The target is a DUF3343 domain-containing protein from Intestinibacter.

Target sequence: MNEMYIISFNSTHQAIKCDKVFGKNEMDYAVLPTPREITQSCGISIKFSIENIDNVKEIIDENQIEYKGMYKIFKQDGKKQVEEIN

Starting nanobody, numbered sequentially along the chain: QVQLVESGGGLVRPGGSLRLSCAASGSIFGIANYGWYRQAPGKQRELVARIYVIGMIFYADSVKGRFTISRDNAKNAVYLQMNSLKPEDTAVYYCNAQSADEDISIYWGQGTQVTVSS

Co-folded model of the target and the binder:
């Protein structure tokens, strides 16, 4: 796949909270360094599979996790692009 | 096929220490972080400590100051030094690793029993 989906956070506290919660739900996810293209975010982000986006949103809402945004990261014409997803 | 193998569990008296080890069998490429989870009888599995690829470390409040997580990237291994053990630390301890390659890969060990009892 040439694309990646991540959740970015305003604080390390919220990113770690999300890590703990996703771990309890046995959901496929990974904790990554925040891509350079995403500014005004803490240094860690969470990668998830797009097919799980509804479950991801439900878990975030149920646990009152504050996040900066969700992003699609992909290459177009050899350049990395960042697109916020809703 | 990749497997995580835990070792170092056992029976120890309160106040004692144990060192858990976890090593990957086979090649794990692109490990982003390691974690230790534990599950006591009748309880949900909980994150005890995680060491992230950027060097940040998380500890659950219940173990801060007593447990130390570390990693050896050359051996694809992670360790949990557990000091000042309490009966409440009794659980099966699981190693966890997360890859951040093109696909999300999550690896779990089979677990190692830690029992803290008089």

All structures and binding outcomes here are model predictions, and experiments might show something different.

## Variant 1

The p.Tyr52Lys/p.Gln98Leu/p.Glu102Gln/p.Ile106Leu change is predicted to hurt binding relative to the starting design. In that design, binder Tyr52 hydrogen-bonds to target Asp19, and binder Gln98 to target Tyr29 and the Val31 backbone. Binder Ile106 rests against target Asp28, while binder Glu102 only grazes target Lys47.

The variant has no reliable pose. Leucine cannot make the side-chain hydrogen bonds of glutamine, a plausible cost, but any of the four mutations could contribute.

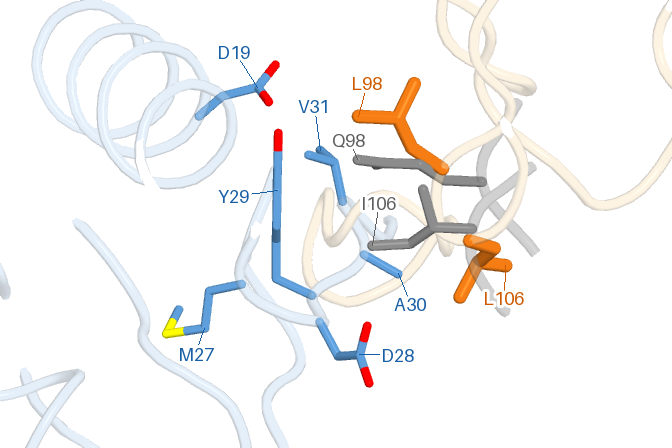
p.Ile106Leu/p.Gln98Leu overlaid on the earlier pose, with old side chains gray, new ones orange, and target residues, including Asp28, Tyr29 and Val31, blue. Only one of the repeated predictions is pictured each time, with dashes for its possible hydrogen bonds; the text counts only contacts that most of the models share.

## Variant 2

With p.Asn33Leu/p.Asp101Glu, the binder is expected to bind less tightly. Its Asn33, in CDR1, lies just within reach of target Val31, and its Asp101, in CDR3, hydrogen-bonds through the backbone to target Lys47.

The new complex cannot be modelled with confidence. Glutamate retains both charge and backbone, so suspicion falls on the loss of the asparagine amide, though the pair does not separate the effects.

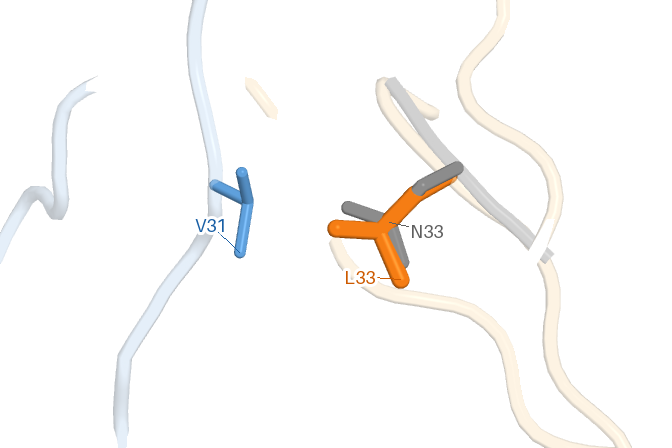
p.Asn33Leu overlaid on the earlier pose beside target Val31.

## Variant 3

The computed binding call for p.Asn33Asp is a loss. Aspartate is nearly the same shape as asparagine, yet the binder no longer docks convincingly. The original light touch on target Val31 does not explain this. Possibly the position needs a hydrogen-bond donor or tolerates a negative charge poorly.

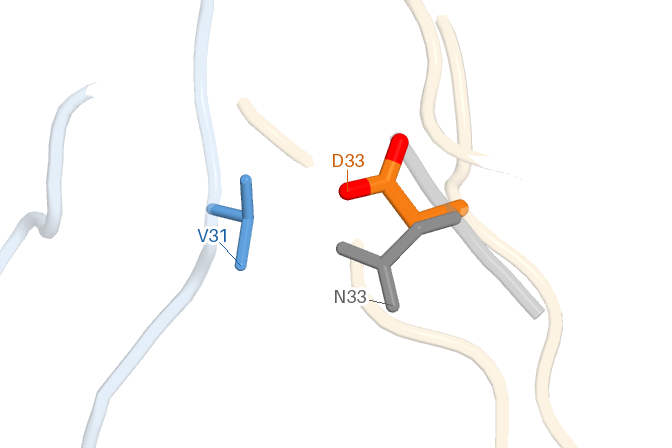
p.Asn33Asp next to target Val31.

## Variant 4

For p.Asn33Phe, predicted binding deteriorates versus the starting design, which is still the best design so far. No dependable pose shows where the ring goes. It may crowd target Val31, but leucine, aspartate and phenylalanine all lack a side-chain donor, which suggests a shared cause.

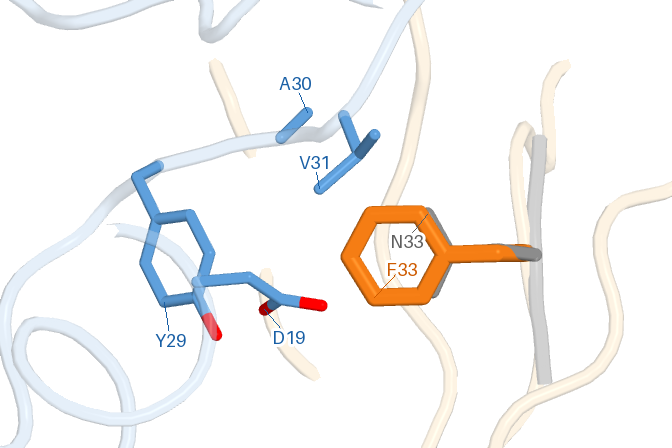
p.Asn33Phe placed on the earlier pose among target Asp19, Tyr29, Ala30 and Val31.

## Variant 5

The p.Arg50Gln/p.Val53Ile/p.Phe58Tyr/p.Ile104Val combination is worth a look, because it impairs modelled binding. In the binder's CDR2, Arg50 forms a salt bridge with target Asp19, Val53 leans on target Pro33, and Phe58 covers target Ile16 and Lys20. In CDR3, Ile104 nestles among target Asp28, Tyr29, Lys47 and Phe48.

The variant's placement is uncertain. Three of the mutations are conservative, so removing the charge opposite target Asp19 is the likeliest cause, although it is not isolated.

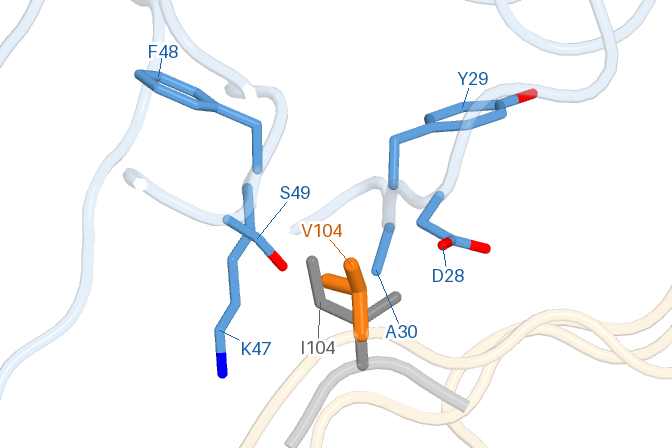
p.Ile104Val among target Asp28, Tyr29, Lys47 and Phe48.

## Variant 6

Against the target, the p.Ile106Asn variant is predicted to perform better than the starting design. In CDR3, isoleucine sets a hydrocarbon side chain against the acidic target Asp28. Asparagine instead hydrogen-bonds to the backbone of target Tyr29, and binder framework Arg45 gains a hydrogen bond to the backbone of target Gly23.

This target loop seems to suit a polar partner that can pair with its main chain. The mutation is carried forward.

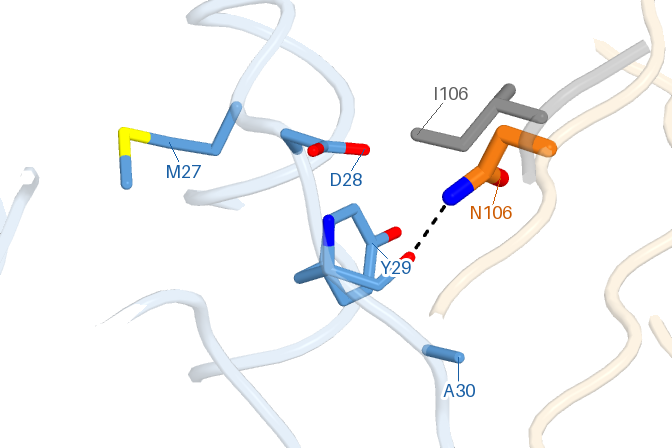
p.Ile106Asn alongside target Met27, Asp28, Tyr29 and Ala30.

## Variant 7

The p.Arg50His/p.Ile104Arg change is predicted to hurt binding severely compared with the best design so far. Histidine is shorter than arginine and mostly neutral, making it a poor salt-bridge partner for target Asp19. At binder position 104, arginine would replace nonpolar packing with a positive charge near target Lys47. Either could be responsible, and there is no trustworthy pose to decide between them.

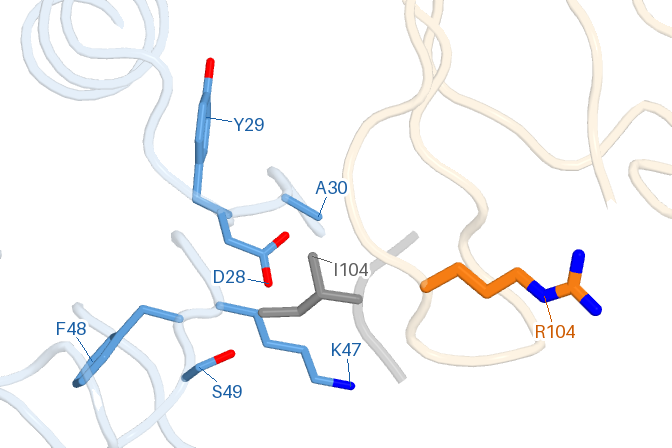
p.Ile104Arg overlaid on the earlier pose near target Asp28, Tyr29, Lys47 and Phe48.

## Variant 8

With p.Ala100Gly, the binder is expected to bind far more tightly. The CDR3 alanine lies against target Leu32. Glycine gives up that contact and forms a backbone hydrogen bond to target Lys47. In CDR2, Tyr52 adds packing against target Asp19, and Met56 against target Ile44.

Glycine allows backbone angles that are difficult for other residues, which may let the loop settle more favorably. It joins Asn106 in the best design so far.

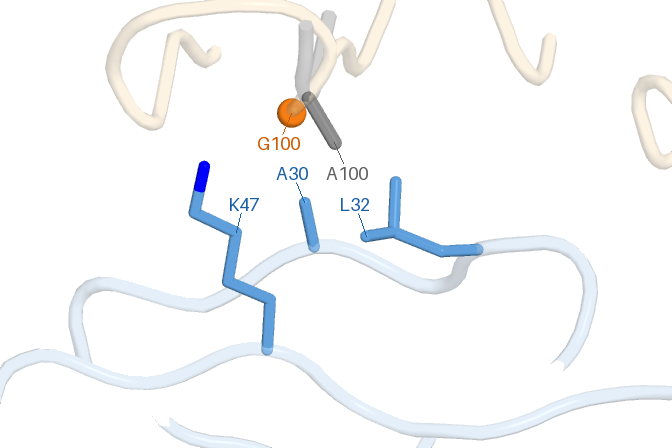
p.Ala100Gly with target Ala30, Leu32 and Lys47.

## Variant 9

The computed binding call for p.Ile104Pro is a loss. Where isoleucine fills the space among target Asp28, Tyr29, Lys47 and Phe48, proline merely brushes Asp28. Binder Tyr52 also loses packing against target Asp19.

This single mutation suggests that the patch needs a side chain with enough reach, though proline may also distort the CDR3 backbone. Isoleucine stays.

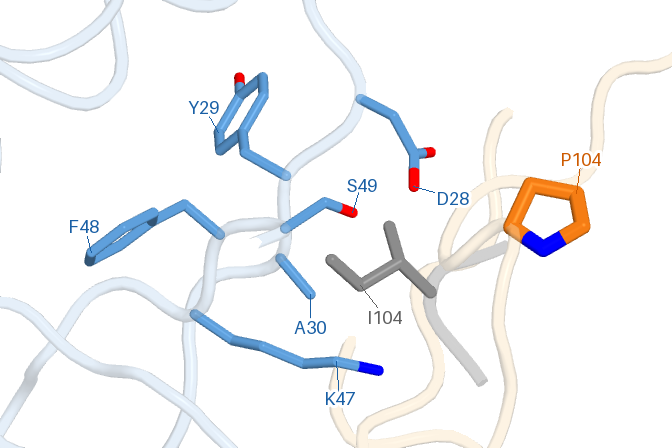
p.Ile104Pro facing target Asp28, Tyr29, Lys47 and Phe48.

## Variant 10

For p.Arg50Ala/p.Phe58Val/p.Gly100Arg/p.Ile104Val, predicted binding deteriorates sharply versus the best design so far. Alanine removes the salt bridge to target Asp19. The valines offer less surface to target Ile16 and Lys20 and to the patch around target Tyr29. Arginine brings positive charge to where the binder backbone bonds to target Lys47. All are plausible costs, but the complex is too uncertain to show the new contacts.

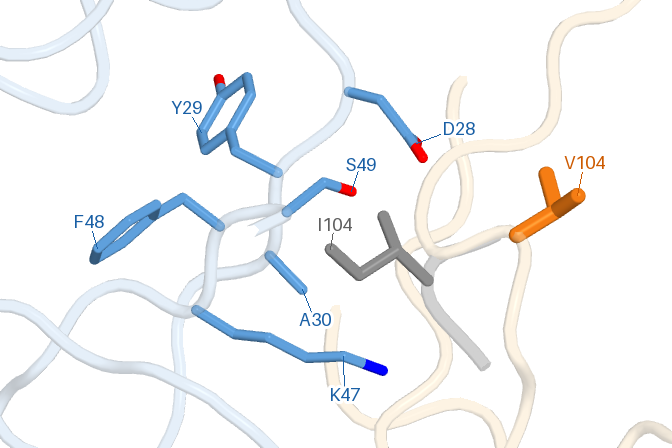
p.Ile104Val near target Asp28, Tyr29, Lys47 and Phe48.

## Variant 11

The p.Asn33Asp/p.Arg50Val/p.Gly100Ala/p.Asn106Gly combination merits attention, because it greatly impairs modelled binding. Each replaced residue makes a polar contact in the best design so far. Binder Arg50 pairs with target Asp19, binder Gly100 with target Lys47, and binder Asn106 with the backbone of target Tyr29.

Binder Asn33 by now hydrogen-bonds to the backbone of target Val31, which fits its earlier sensitivity to mutation. With all four changed, no credible pose emerges, and the blame cannot be divided.

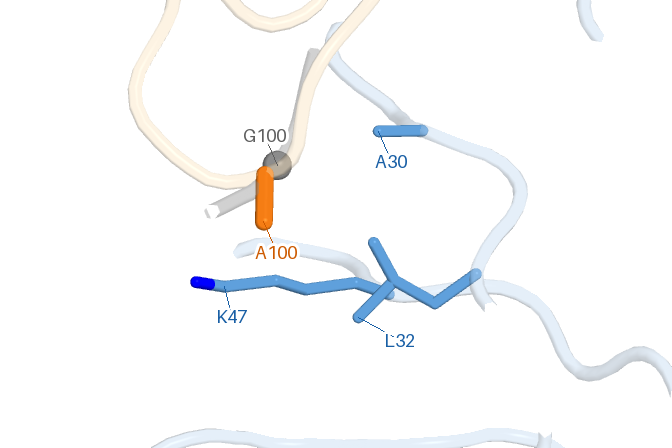
p.Gly100Ala placed on the earlier pose with target Ala30, Leu32 and Lys47.

## Variant 12

Against the target, the p.Tyr52Leu/p.Ile54Tyr/p.Gly100Asp/p.Ile104Phe variant is predicted to perform about on par with the best design so far. In CDR3, Asp100 exchanges the backbone bond to target Lys47 for a salt bridge and also contacts target Leu32. Binder Phe104 keeps the isoleucine's partners and extends to target Ser49.

In CDR2, Leu52 leaves target Asp19 and Val31 for Leu32 and Pro33, losing the tyrosine's hydrogen bond. Binder Tyr54 retains target Pro33 but not Ile44. Among other shifts, binder Arg50 and Phe58 pick up target Val31, while binder Val53 loses target Pro33 and binder Arg45 its bond to target Gly23.

Gains and losses may cancel, and glycine appears not to be the only way to engage target Lys47. None of these mutations is kept.

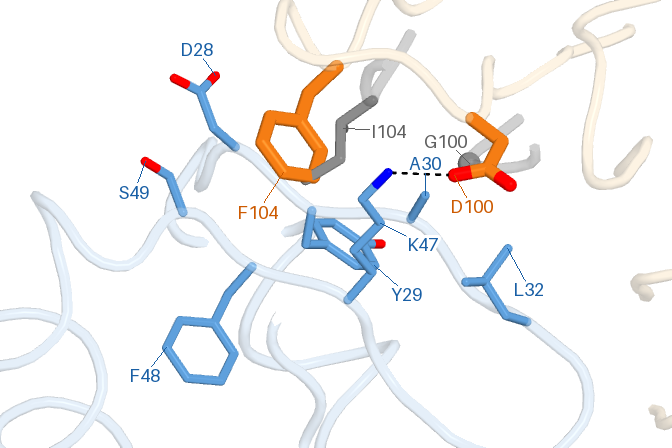
p.Ile104Phe/p.Gly100Asp with target Tyr29, Leu32, Lys47, Phe48 and Ser49.

## Variant 13

The p.Arg50Ala/p.Ile54Glu/p.Gly100Leu/p.Ile104Thr change is predicted to hurt binding badly. The binder cannot be placed reliably, so the reasons are inferred from its old contacts. Alanine again cannot pair with target Asp19, and glutamate brings charge to the nonpolar target Pro33 and Ile44. Leucine offers target Lys47 neither a flexible backbone nor an opposite charge, and threonine shrinks the side chain facing target Tyr29 and Phe48.

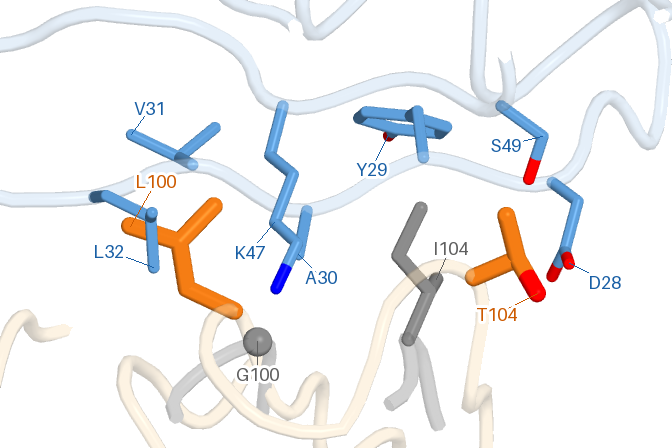
p.Ile104Thr/p.Gly100Leu overlaid on the earlier pose near target Asp28, Tyr29, Leu32 and Lys47.

## Variant 14

With p.Arg50His/p.Val53Gln/p.Ser99Asp/p.Ile104Pro, the binder is expected to bind far less tightly. The variant has no well-defined pose. It combines a proline that is unfavorable alone with the probable loss of the salt bridge to target Asp19. Those two could mask any effect of replacing binder Val53, which sits on target Pro33, or binder Ser99, which only skims target Ala30.

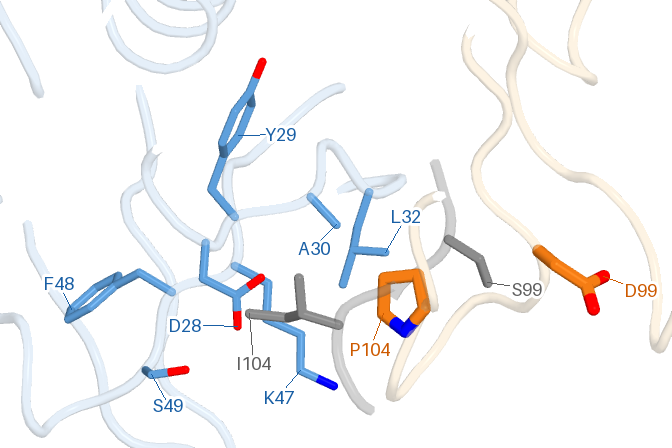
p.Ile104Pro/p.Ser99Asp placed on the earlier pose with target Asp28, Tyr29, Ala30 and Lys47.

## Variant 15

The computed binding call for p.Met56Leu/p.Ser105Lys is a gain. In CDR2, Leu56 keeps the methionine's contacts with target Thr12 and Ile16 but releases target Ile44. Binder Tyr52 takes up that residue while losing some packing on target Asp19. Binder Ile54 reaches target Gly43, and framework Tyr37 hydrogen-bonds to target Tyr29.

Neither serine nor lysine at binder position 105 makes lasting contact with the target. Repacking around the leucine is therefore an attractive explanation, but an indirect effect of lysine remains possible. Both mutations are carried forward.

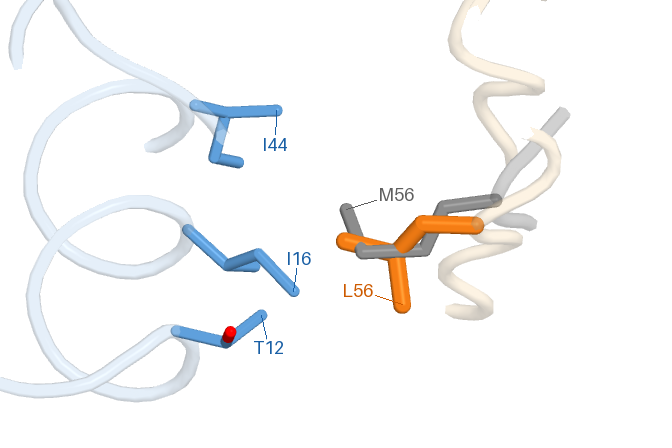
p.Met56Leu with target Thr12, Ile16 and Ile44.

## Variant 16

For p.Ile54Thr/p.Phe58Tyr/p.Ser99Asp/p.Asp101Gly, predicted binding improves over the best design so far. Binder Tyr58 preserves the ring's contacts with target Ile16 and Lys20 and adds a hydrogen bond to that lysine. Binder Gly101 bonds through its backbone to target Lys47, which the aspartate hardly reaches in the preceding design. Binder Thr54 holds target Pro33 and Ile44 but loses Gly43, and binder Asp99, like serine, only skims target Ala30.

The framework shifts too. Its Arg45 gains a salt bridge with target Glu26, its Leu47 meets target Lys20, and its Tyr37 swaps the bond to target Tyr29 for contact with Gly23. Binder Gln44 and Tyr52 lose target Lys24 and Ile44, respectively.

The added hydroxyl and a more pliable CDR3 may explain the gain, but no mutation is tested alone. All four are kept.

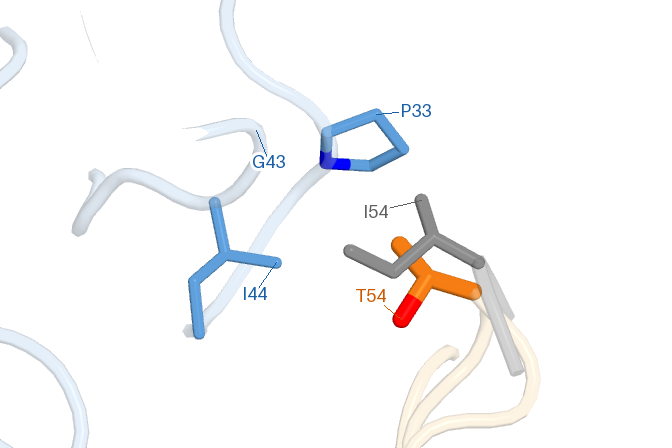
p.Ile54Thr beside target Pro33, Gly43 and Ile44.

## Variant 17

The p.Arg50Phe mutation is worth a look, because it severely impairs modelled binding. Arginine both lies against target Asp19 and pairs with its charge. Phenylalanine supplies bulk without charge, and the variant has no convincing pose.

This mutation isolates a position that earlier variants change only in combination. Every replacement accompanies a predicted loss, which supports the salt bridge as an anchor. Arginine stays.

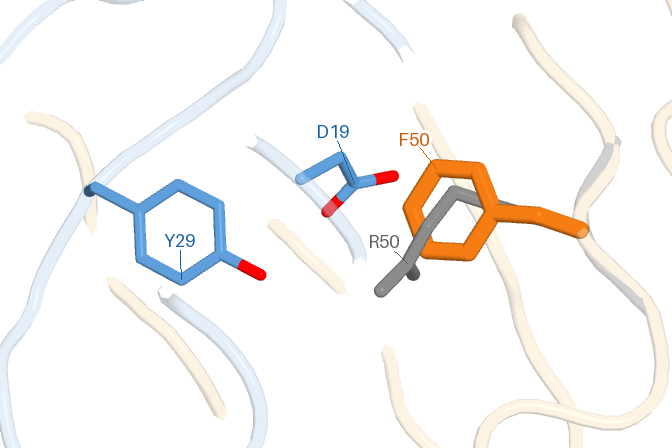
p.Arg50Phe overlaid on the earlier pose near target Asp19 and Tyr29.

## The resulting design

The best design overall is variant 16, which carries p.Ile54Thr/p.Met56Leu/p.Phe58Tyr/p.Ser99Asp/p.Ala100Gly/p.Asp101Gly/p.Ser105Lys/p.Ile106Asn. It is predicted to bind far better than the starting nanobody, and its interface is modelled with confidence.

Final sequence: QVQLVESGGGLVRPGGSLRLSCAASGSIFGIANYGWYRQAPGKQRELVARIYVTGLIYYADSVKGRFTISRDNAKNAVYLQMNSLKPEDTAVYYCNAQDGGEDIKNYWGQGTQVTVSS

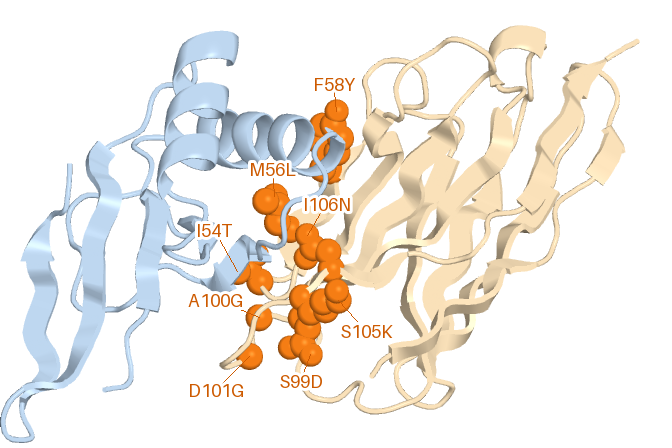
The whole final complex, with the target pale blue, the binder pale orange, and side chains that differ from the start as orange spheres.

## What this target wants

The predictions favor a positive charge opposite target Asp19, supplied by binder Arg50 and supported by hydrogen bonds from binder Tyr52 and Gln98. They also favor amide side chains along the target backbone: binder Asn33 and Gln98 at target Val31, and binder Asn106 at target Tyr29.

Near target Lys47, the models prefer a CDR3 backbone free to hydrogen-bond. Binder Gly100 gives a large predicted gain alone, Gly101 belongs to a favorable combination, and Asp100 is tolerated in another. Binder position 104 appears to need a sizeable hydrophobic side chain, isoleucine or possibly phenylalanine, against target Asp28, Tyr29, Lys47 and Phe48.

In CDR2, the favored design sets Val53 and Thr54 on target Pro33, and Leu56 and Tyr58 on target Ile16, with the tyrosine also bonding to target Lys20. These choices rest on combined mutations. Framework Arg45 adds a salt bridge to target Glu26, though it is never varied.

The predictions argue against removing the charge at binder position 50, replacing the amide at 33, or putting proline at 104. Small or charged residues at 104, and leucine or arginine at 100, are also suspect, but they appear only alongside the loss of Arg50, so their own cost is unknown.